Client: The target is a DUF4031 domain-containing protein from Alphaproteobacteria: MTVYIDNARRHYRGMRMCHMVADSTEELFAMVDLIGVDRKHIQFRGLAKEHFDVCAAMRDKALAAGAVPVSSREIVRIMQSRNSS

The starting antibody Fv, numbered sequentially along each chain, is: VH: QVQLQESGPGLVKPSETLSLTCTVSGGLIDDVQWSWIRQPPGKGLEWIGYIEIEEDTHYNPSLKSRVTISVDTAKNQFSLNLNSVTAADTAVYYCARFSGIGSSSGHPFDIKDVWGQGTPVTVSS VL: DIVMTQSPLSLPVTPGEPASMSCRSSQSLEEELGTLYLDWYLQKPGQSPQLLIYLAGHRASGVSDRFSGSGSGTNFTLKISRVEAEDVGVYYCMQDEDEPMTFGPGTKVDIK

Predicted complex (target, then binder):
Amino acid sequence: MTVYIDNARRHYRGMRMCHMVADSTEELFAMVDLIGVDRKHIQFRGLAKEHFDVCAAMRDKALAAGAVPVSSREIVRIMQSRNSS
Amino acid sequence: QVQLQESGPGLVKPSETLSLTCTVSGGLIDDVQWSWIRQPPGKGLEWIGYIEIEEDTHYNPSLKSRVTISVDTAKNQFSLNLNSVTAADTAVYYCARFSGIGSSSGHPFDIKDVWGQGTPVTVSS
Amino acid sequence: DIVMTQSPLSLPVTPGEPASMSCRSSQSLEEELGTLYLDWYLQKPGQSPQLLIYLAGHRASGVSDRFSGSGSGTNFTLKISRVEAEDVGVYYCMQDEDEPMTFGPGTKVDIK
């Protein structure tokens, strides 16, 4: 079971925001608990678009914790594959 | 807890330069958005721009040709210069610190604003 | 520039009752995965603006759970479940989807 993170780097409030998705909600929560992001920031919980927006510093921590770097295009493909389950 | 206080002249003549300083206390200027916002009398808020210590300035395109924002880390201050002012530049000017989740400041992972109290500036002959 | 509009511009309220106001943007504030770059501010009389809601639906630290935000695309709503006298002021929406950041004209909330 895997956590995926892109390098979108969208500018917001002094941060460079990236998307983080996973195979399950539980893996997303485990990752954000580990890197120090509050679970309340989850977007679209239980839906195909379920993700976190995390800054570049938190992306670095996620990668160090085993998240798989992917393109933003691949994030969309992962999200679309959830609609078929 | 970080606090911000604007200072500068309240009256500026047309065609001159408006210069304001924001003094930061209760913490050091760090690598987040240190911003200027203004509010004309009886009107809404307008973003002027911000500076990040490790990155360049970002200015509202409508003001970009006239505005400069700078930081003085030794004095723990950041400043606004607005050239060639007119009556349309009459407003209350706010400085603000905008930070978000995972900011380099080490704040709790949450979105946080700190605003100064605002300083009124009138452009009049 | 993304143009923000708000409705109503004036909202008289009765303490203890709910209140609702809306914000509309000239372009979608929704990024590729659906994150909404819309914040709400309250400016109480004689005070600086304070952040209430960020990313359309998240309350800022210290903000009462009486405040909630929702929306999608270009249409956004701020609700107060039970108005208190201290909620008086002007409520601004602000977009941070694209530079420059732009604010709506505000909804002025007053006790009737």

Consultant: Every structure and binding outcome here is a computed prediction, with no experimental measurement behind it.

Client: What happens with D to E at heavy position 110 and E to G at light position 30?

Consultant: The pair is predicted to weaken binding. Heavy D110 forms a salt bridge with target K40, which the longer glutamate loses despite having the same charge. Light G30 gives up a faint contact with target K49. Either loss could matter, and the starting design remains the incumbent.

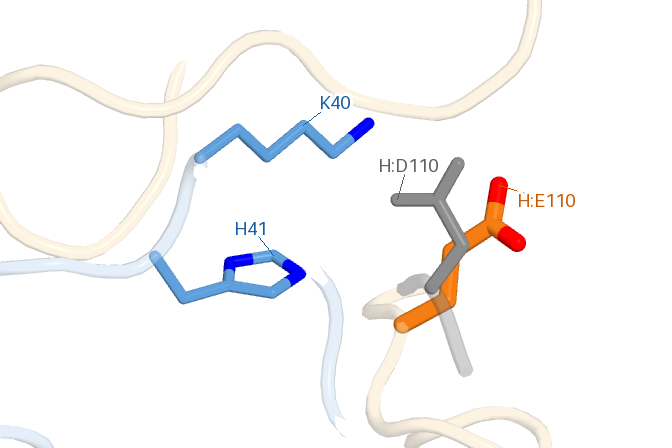
D to E at heavy position 110, with the old side chain gray, the new one orange, and target K40 and H41 blue. Dashes in these pictures mark polar contacts in a single prediction; the description keeps to bonds found in a majority of the models.

Client: How about G to S at heavy position 100 and G to A at light position 34?

Consultant: This design is predicted to weaken binding greatly. Heavy G100 only grazes target R13 and M15, as light G34 does target F44. The loops may need glycine's flexibility or small size, but there is no reliable pose to show it.

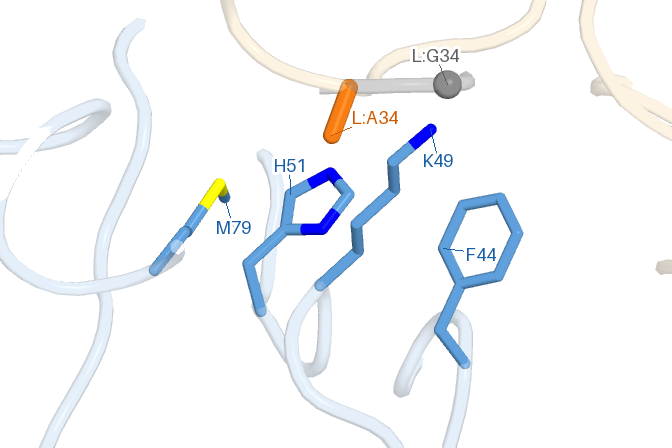
G to A at light position 34, with target F44, K49, H51 and M79.

Client: And D to V at light position 39, with H to N at light position 58?

Consultant: Together they are predicted to be very harmful. In the incumbent, light D39 hydrogen bonds to target Y12 and pairs with target R13, while light H58 engages target K40, H41 and Q43. The new arrangement is uncertain, but valine can replace neither of aspartate's polar interactions.

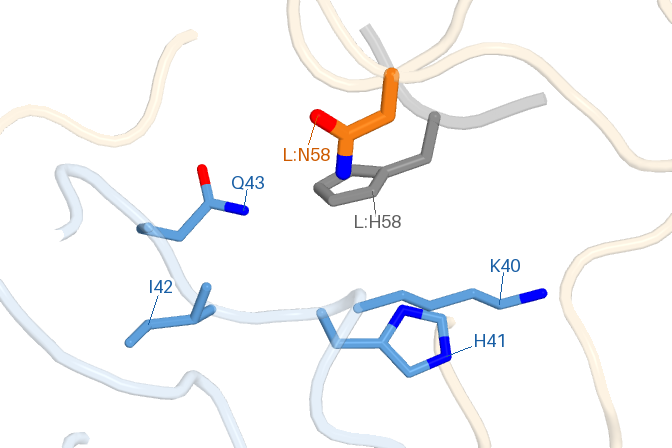
H to N at light position 58, beside target K40, H41, I42 and Q43.

Client: What about F to Q at heavy position 109 and L to N at light position 33?

Consultant: Binding is predicted to weaken sharply. Heavy F109 rests against target M58, and light L33 against target H19, H51 and I75. Polar amides probably suit these packing roles poorly, although the design cannot be placed with confidence.

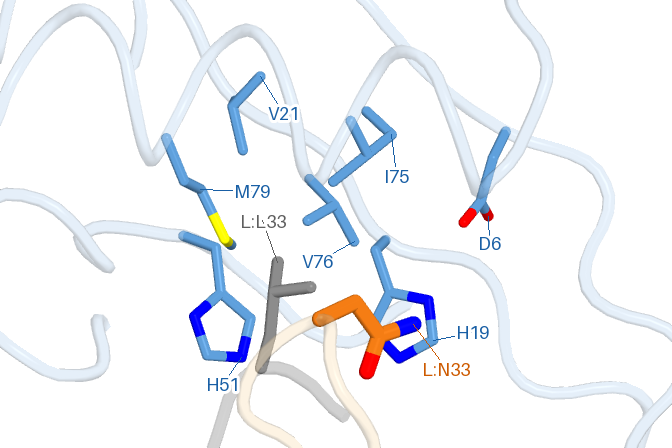
L to N at light position 33, with target residues including H19, H51 and I75.

Client: Suppose the heavy chain takes F to Q at position 98 and G to I at position 102.

Consultant: That is predicted to be harmful. Heavy I102 packs against target M15 and C55, which glycine hardly reaches, and heavy position 98 still only brushes target R13. Heavy Q33 loses target G14. These contacts do not clearly explain the decline.

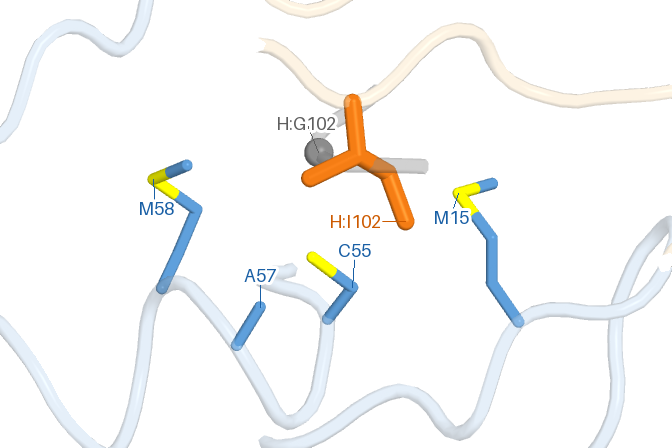
G to I at heavy position 102, near target M15, C55, A57 and M58.

Client: What follows from F to L at heavy position 109 and Y to D at light position 54?

Consultant: They are predicted to weaken binding severely, and no dependable pose emerges. Leucine shrinks the side chain that meets target M58. Aspartate removes a framework tyrosine that both packs against and hydrogen bonds to target H41. Their effects cannot be separated.

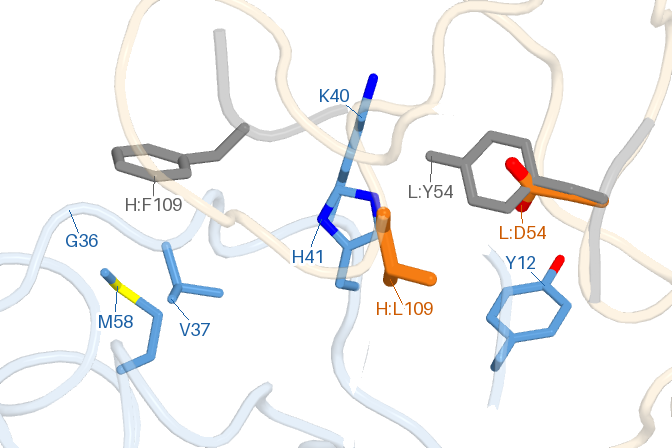
F to L at heavy position 109 and Y to D at light position 54, laid onto the incumbent's pose, with target residues including H41 and M58.

Client: How do I to L at heavy position 101 and D to N at heavy position 113 fare?

Consultant: They are predicted to be highly harmful. Leucine reshapes the side chain lying against target M15, and asparagine removes the charge that pairs with target R13. Losing that salt bridge is a plausible cause, but the new contacts are unresolved.

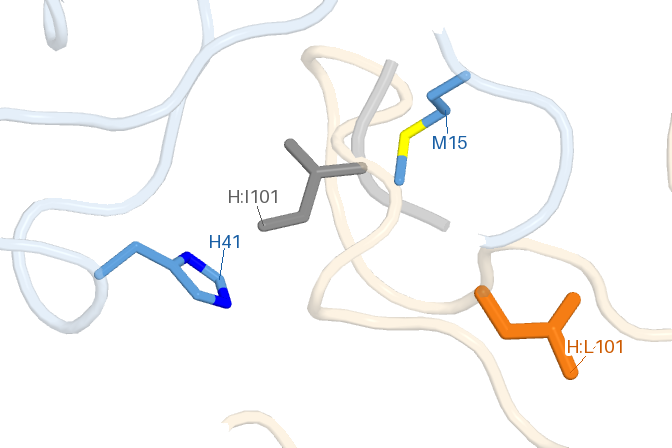
I to L at heavy position 101, laid onto the incumbent's pose beside target M15 and H41.

Client: Consider S to H at heavy position 99, I to N at heavy position 101 and G to K at light position 34.

Consultant: This combination is predicted to weaken binding greatly. Two small residues, near target R13 and F44, become bulky, and the hydrophobic partner of target M15 turns polar. Without a trustworthy pose, crowding and lost packing remain guesses.

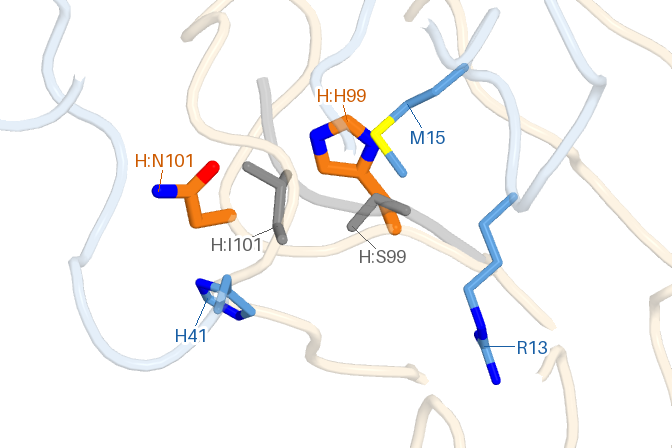
I to N at heavy position 101 and S to H at heavy position 99, laid onto the incumbent's pose with target R13, M15 and H41.

Client: What about S to G at heavy position 99, E to D at light position 31 and E to Y at light position 97?

Consultant: These are predicted to strengthen binding, and all three enter the incumbent. Light Y97 trades a salt bridge with target R10 for packing and keeps the backbone hydrogen bond; an aromatic ring can lie well against arginine. Light D31 lets go of target R10 but still bonds to target H19. Heavy G99 stays marginal to target R13, and light L33 loses target I75. No single edit can claim the gain.

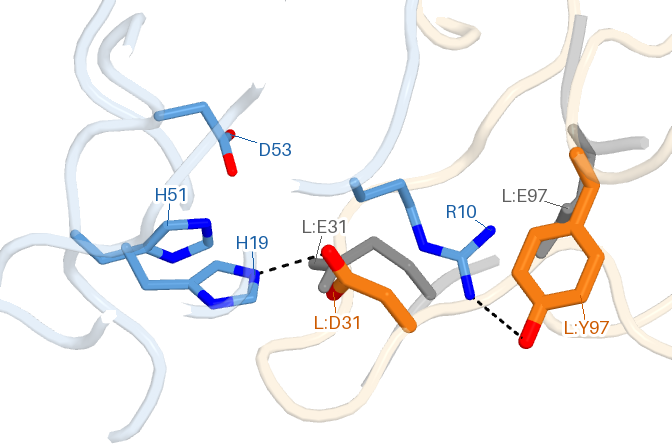
E to D at light position 31 and E to Y at light position 97, with target R10, H19, H51 and D53.

Client: In the heavy chain, what of V to H at position 32, E to D at position 52 and D to M at position 113?

Consultant: The set is predicted to be harmful. The incumbent's heavy E52 forms a salt bridge with target R16, which the shorter aspartate misses. Heavy M113 touches target R13 without pairing with its charge, and heavy H32 loses faint contacts with target R13 and G14. New hydrogen bonds elsewhere apparently fail to compensate.

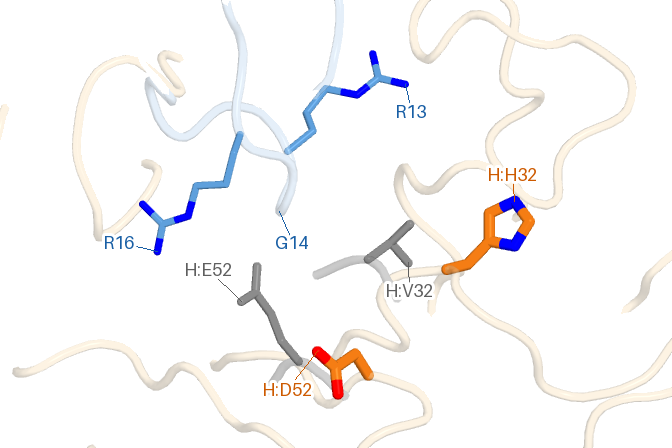
E to D at heavy position 52 and V to H at heavy position 32, with target R13, G14 and R16.

Client: And F to P at heavy position 109 with G to R at light position 34?

Consultant: Binding is predicted to weaken drastically. In this incumbent, heavy F109 lies against target M15, M17 and H41, with a backbone hydrogen bond to that histidine. Proline removes the aromatic ring and constrains the backbone, while arginine adds bulk near target F44 and K49. Either might explain why the pose becomes uncertain.

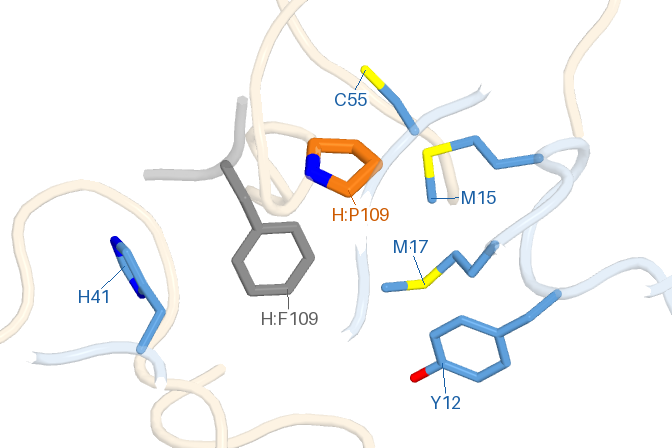
F to P at heavy position 109, with target residues including M15, M17 and H41.

Client: What do P to F at heavy position 108 and H to F at light position 58 do?

Consultant: They are predicted to be helpful, so both are kept. Where proline only skims the surface, heavy F108 packs against target M15, M17 and H41. Light F58 retains the contact with target H41 and adds target Q43. Flexible methionines accommodate aromatic rings well, so fuller packing is a reasonable explanation.

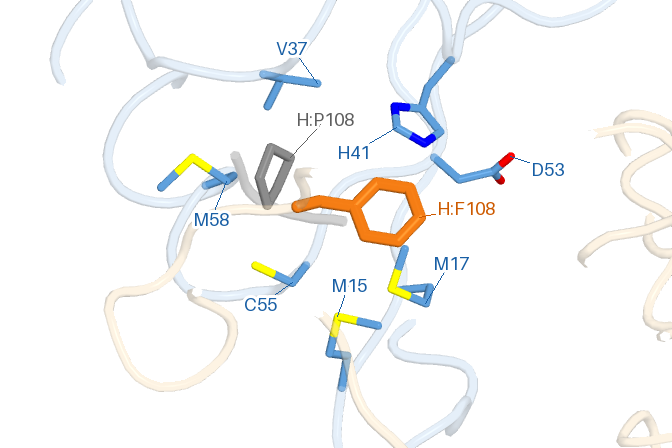
P to F at heavy position 108, among target residues including M15, M17 and H41.

Client: How about D to E at heavy position 110, now with D to M at light position 96?

Consultant: This design is predicted to strengthen binding and becomes the incumbent. Light M96 packs against target R13 as well as aspartate's old partner, target Y12. Heavy E110 again loses the salt bridge to target K40, and some contacts elsewhere disappear. Methionine's reach may outweigh those losses, but neither edit appears alone.

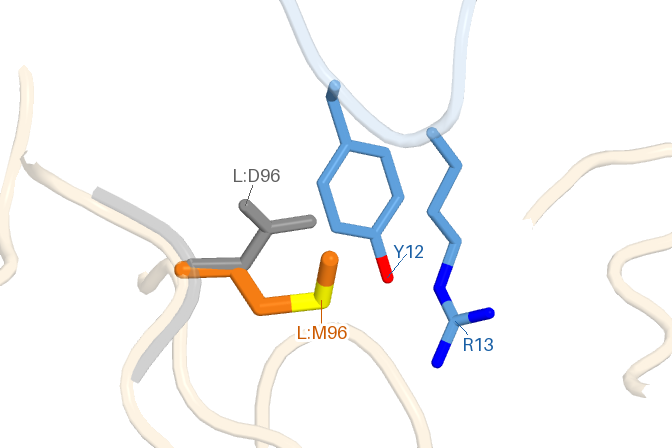
D to M at light position 96, beside target Y12 and R13.

Client: Take F to Y at heavy position 98, D to E at light position 31 and Y to K at light position 54.

Consultant: Those edits are predicted to weaken binding. Light E31 keeps the same contacts as aspartate, and heavy Y98 remains peripheral. Light K54 loses tyrosine's hydrogen bond and packing with target H41, making it the likeliest cause.

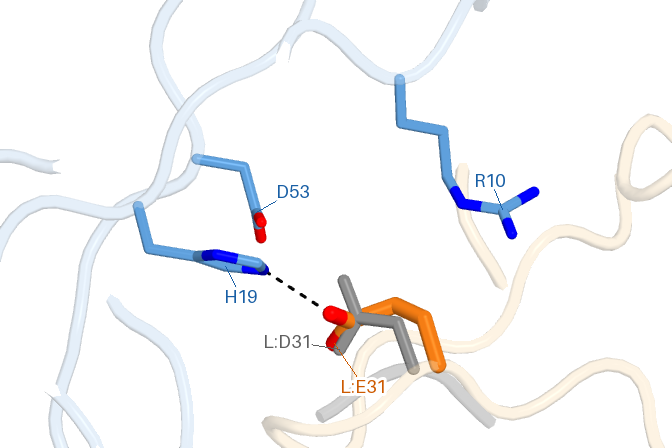
D to E at light position 31, with target R10, H19 and D53.

Client: What happens with L to N at light position 33 and L to V at light position 55?

Consultant: The pair is predicted to be very harmful. Light N33 gains a hydrogen bond to target H19 but drops leucine's packing against target H51 and M79. Light V55 still meets target Y12. Heavy Q33 and Y50 also lose their hydrogen bonds to target H11, suggesting a disturbance that spreads across the interface.

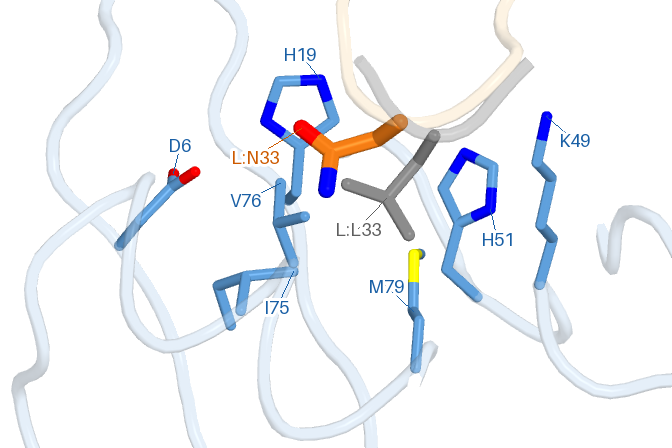
L to N at light position 33, with target residues including H19, H51 and M79.

Client: And Q to Y at heavy position 33 with D to N at light position 31?

Consultant: Binding is predicted to weaken. Heavy Y33 keeps target H11 and R13 and adds target Y12 and G14. Light N31 removes a like charge near target D53 and still bonds to target H19, but no longer packs against it, while light L33 loses target M79. That lost packing may outweigh the apparent gains.

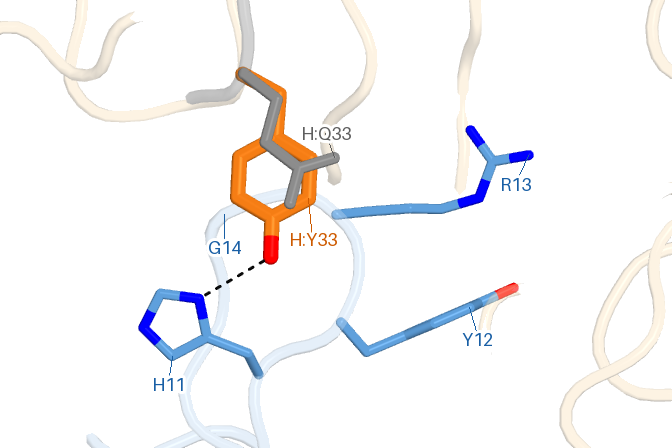
Q to Y at heavy position 33, alongside target H11, Y12, R13 and G14.

Client: What about F to S at heavy position 98, G to E at heavy position 99 and D to H at light position 31?

Consultant: They are predicted to be severely harmful. Heavy S98 gains a hydrogen bond to target R13, but heavy E99, like glycine, scarcely reaches that arginine. Light H31 leaves target H19 for target R10, and heavy Q33 and Y50 lose their bonds to target H11. Disrupting both histidine sites may be the cost.

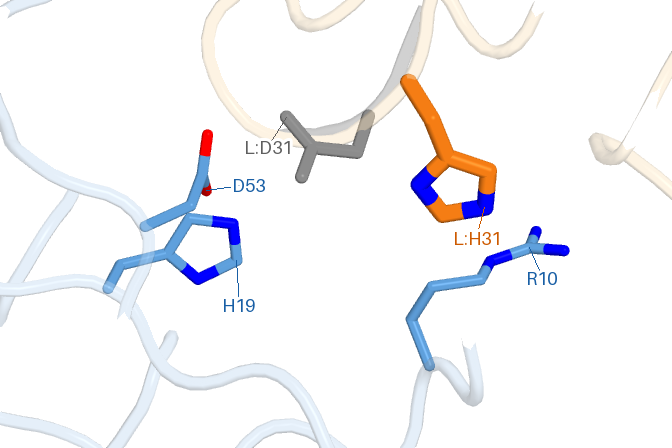
D to H at light position 31, near target R10, H19 and D53.

Client: How does a design fare with F to Y at heavy position 98, F to N at heavy position 109 and T to V at light position 35?

Consultant: It is predicted to weaken binding greatly. Heavy N109 exchanges packing against target M15 for hydrogen bonds to target G36 and D38. Light V35 lacks the hydroxyl with which threonine can bond to target H51 and D53, and both bonds vanish. Heavy Y98 changes little at the interface, so the other two edits are likelier causes.

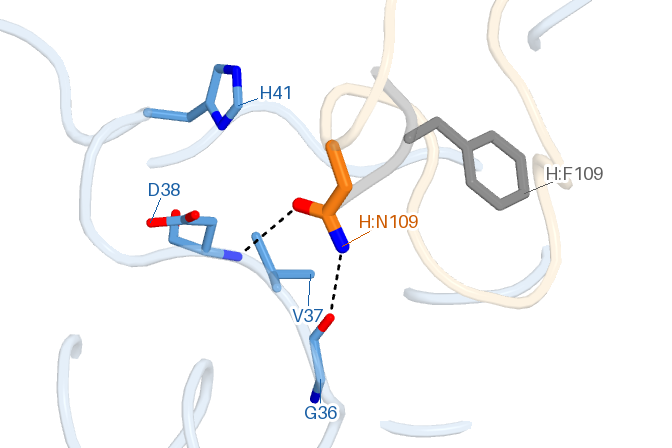
F to N at heavy position 109, with the old binder laid onto the new pose near target G36, V37, D38 and H41.

Client: Which design is best overall?

Consultant: It is the standing incumbent: VH: QVQLQESGPGLVKPSETLSLTCTVSGGLIDDVQWSWIRQPPGKGLEWIGYIEIEEDTHYNPSLKSRVTISVDTAKNQFSLNLNSVTAADTAVYYCARFGGIGSSSGHFFEIKDVWGQGTPVTVSS VL: DIVMTQSPLSLPVTPGEPASMSCRSSQSLEDELGTLYLDWYLQKPGQSPQLLIYLAGFRASGVSDRFSGSGSGTNFTLKISRVEAEDVGVYYCMQMYDEPMTFGPGTKVDIK

It carries heavy G99, F108 and E110, with light D31, F58, M96 and Y97. Together these are predicted to strengthen binding greatly over the start, and the interface is modelled with confidence.

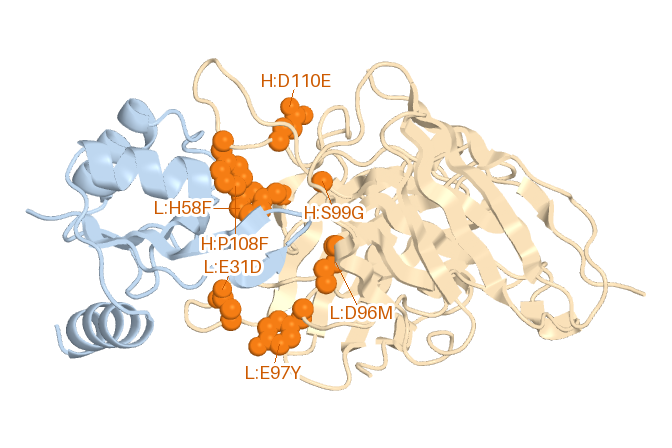
The final complex, with the target pale blue, the binder pale orange and side chains that differ from the start as orange spheres.

Client: So what does this target want from a binder?

Consultant: The predictions favor added packing around a preserved polar network, though every design changes several residues at once. Acids at light 39 and heavy 113 meet target R13, and glutamate at heavy 52 reaches target R16. Hydrogen bonds link heavy Q33 and Y50 to target H11, light D31 to target H19, light T35 to target H51 and D53, and light Y54 to target H41.

For packing, they favor phenylalanines at heavy 108 and 109 against target M17 and M15, aromatics at light 58 and 97 against target H41 and R10, methionine at light 96 beside target Y12 and R13, and leucine at light 33. The salt bridges to target K40 and R10 appear dispensable.

They disfavor designs that put polar residues at light 33 or heavy 109, neutralize the partners of target R13, replace light Y54 with a charged residue, or enlarge the glycines at light 34 and heavy 100 and 102. A new contact appears to be a poor trade when it costs an established anchor.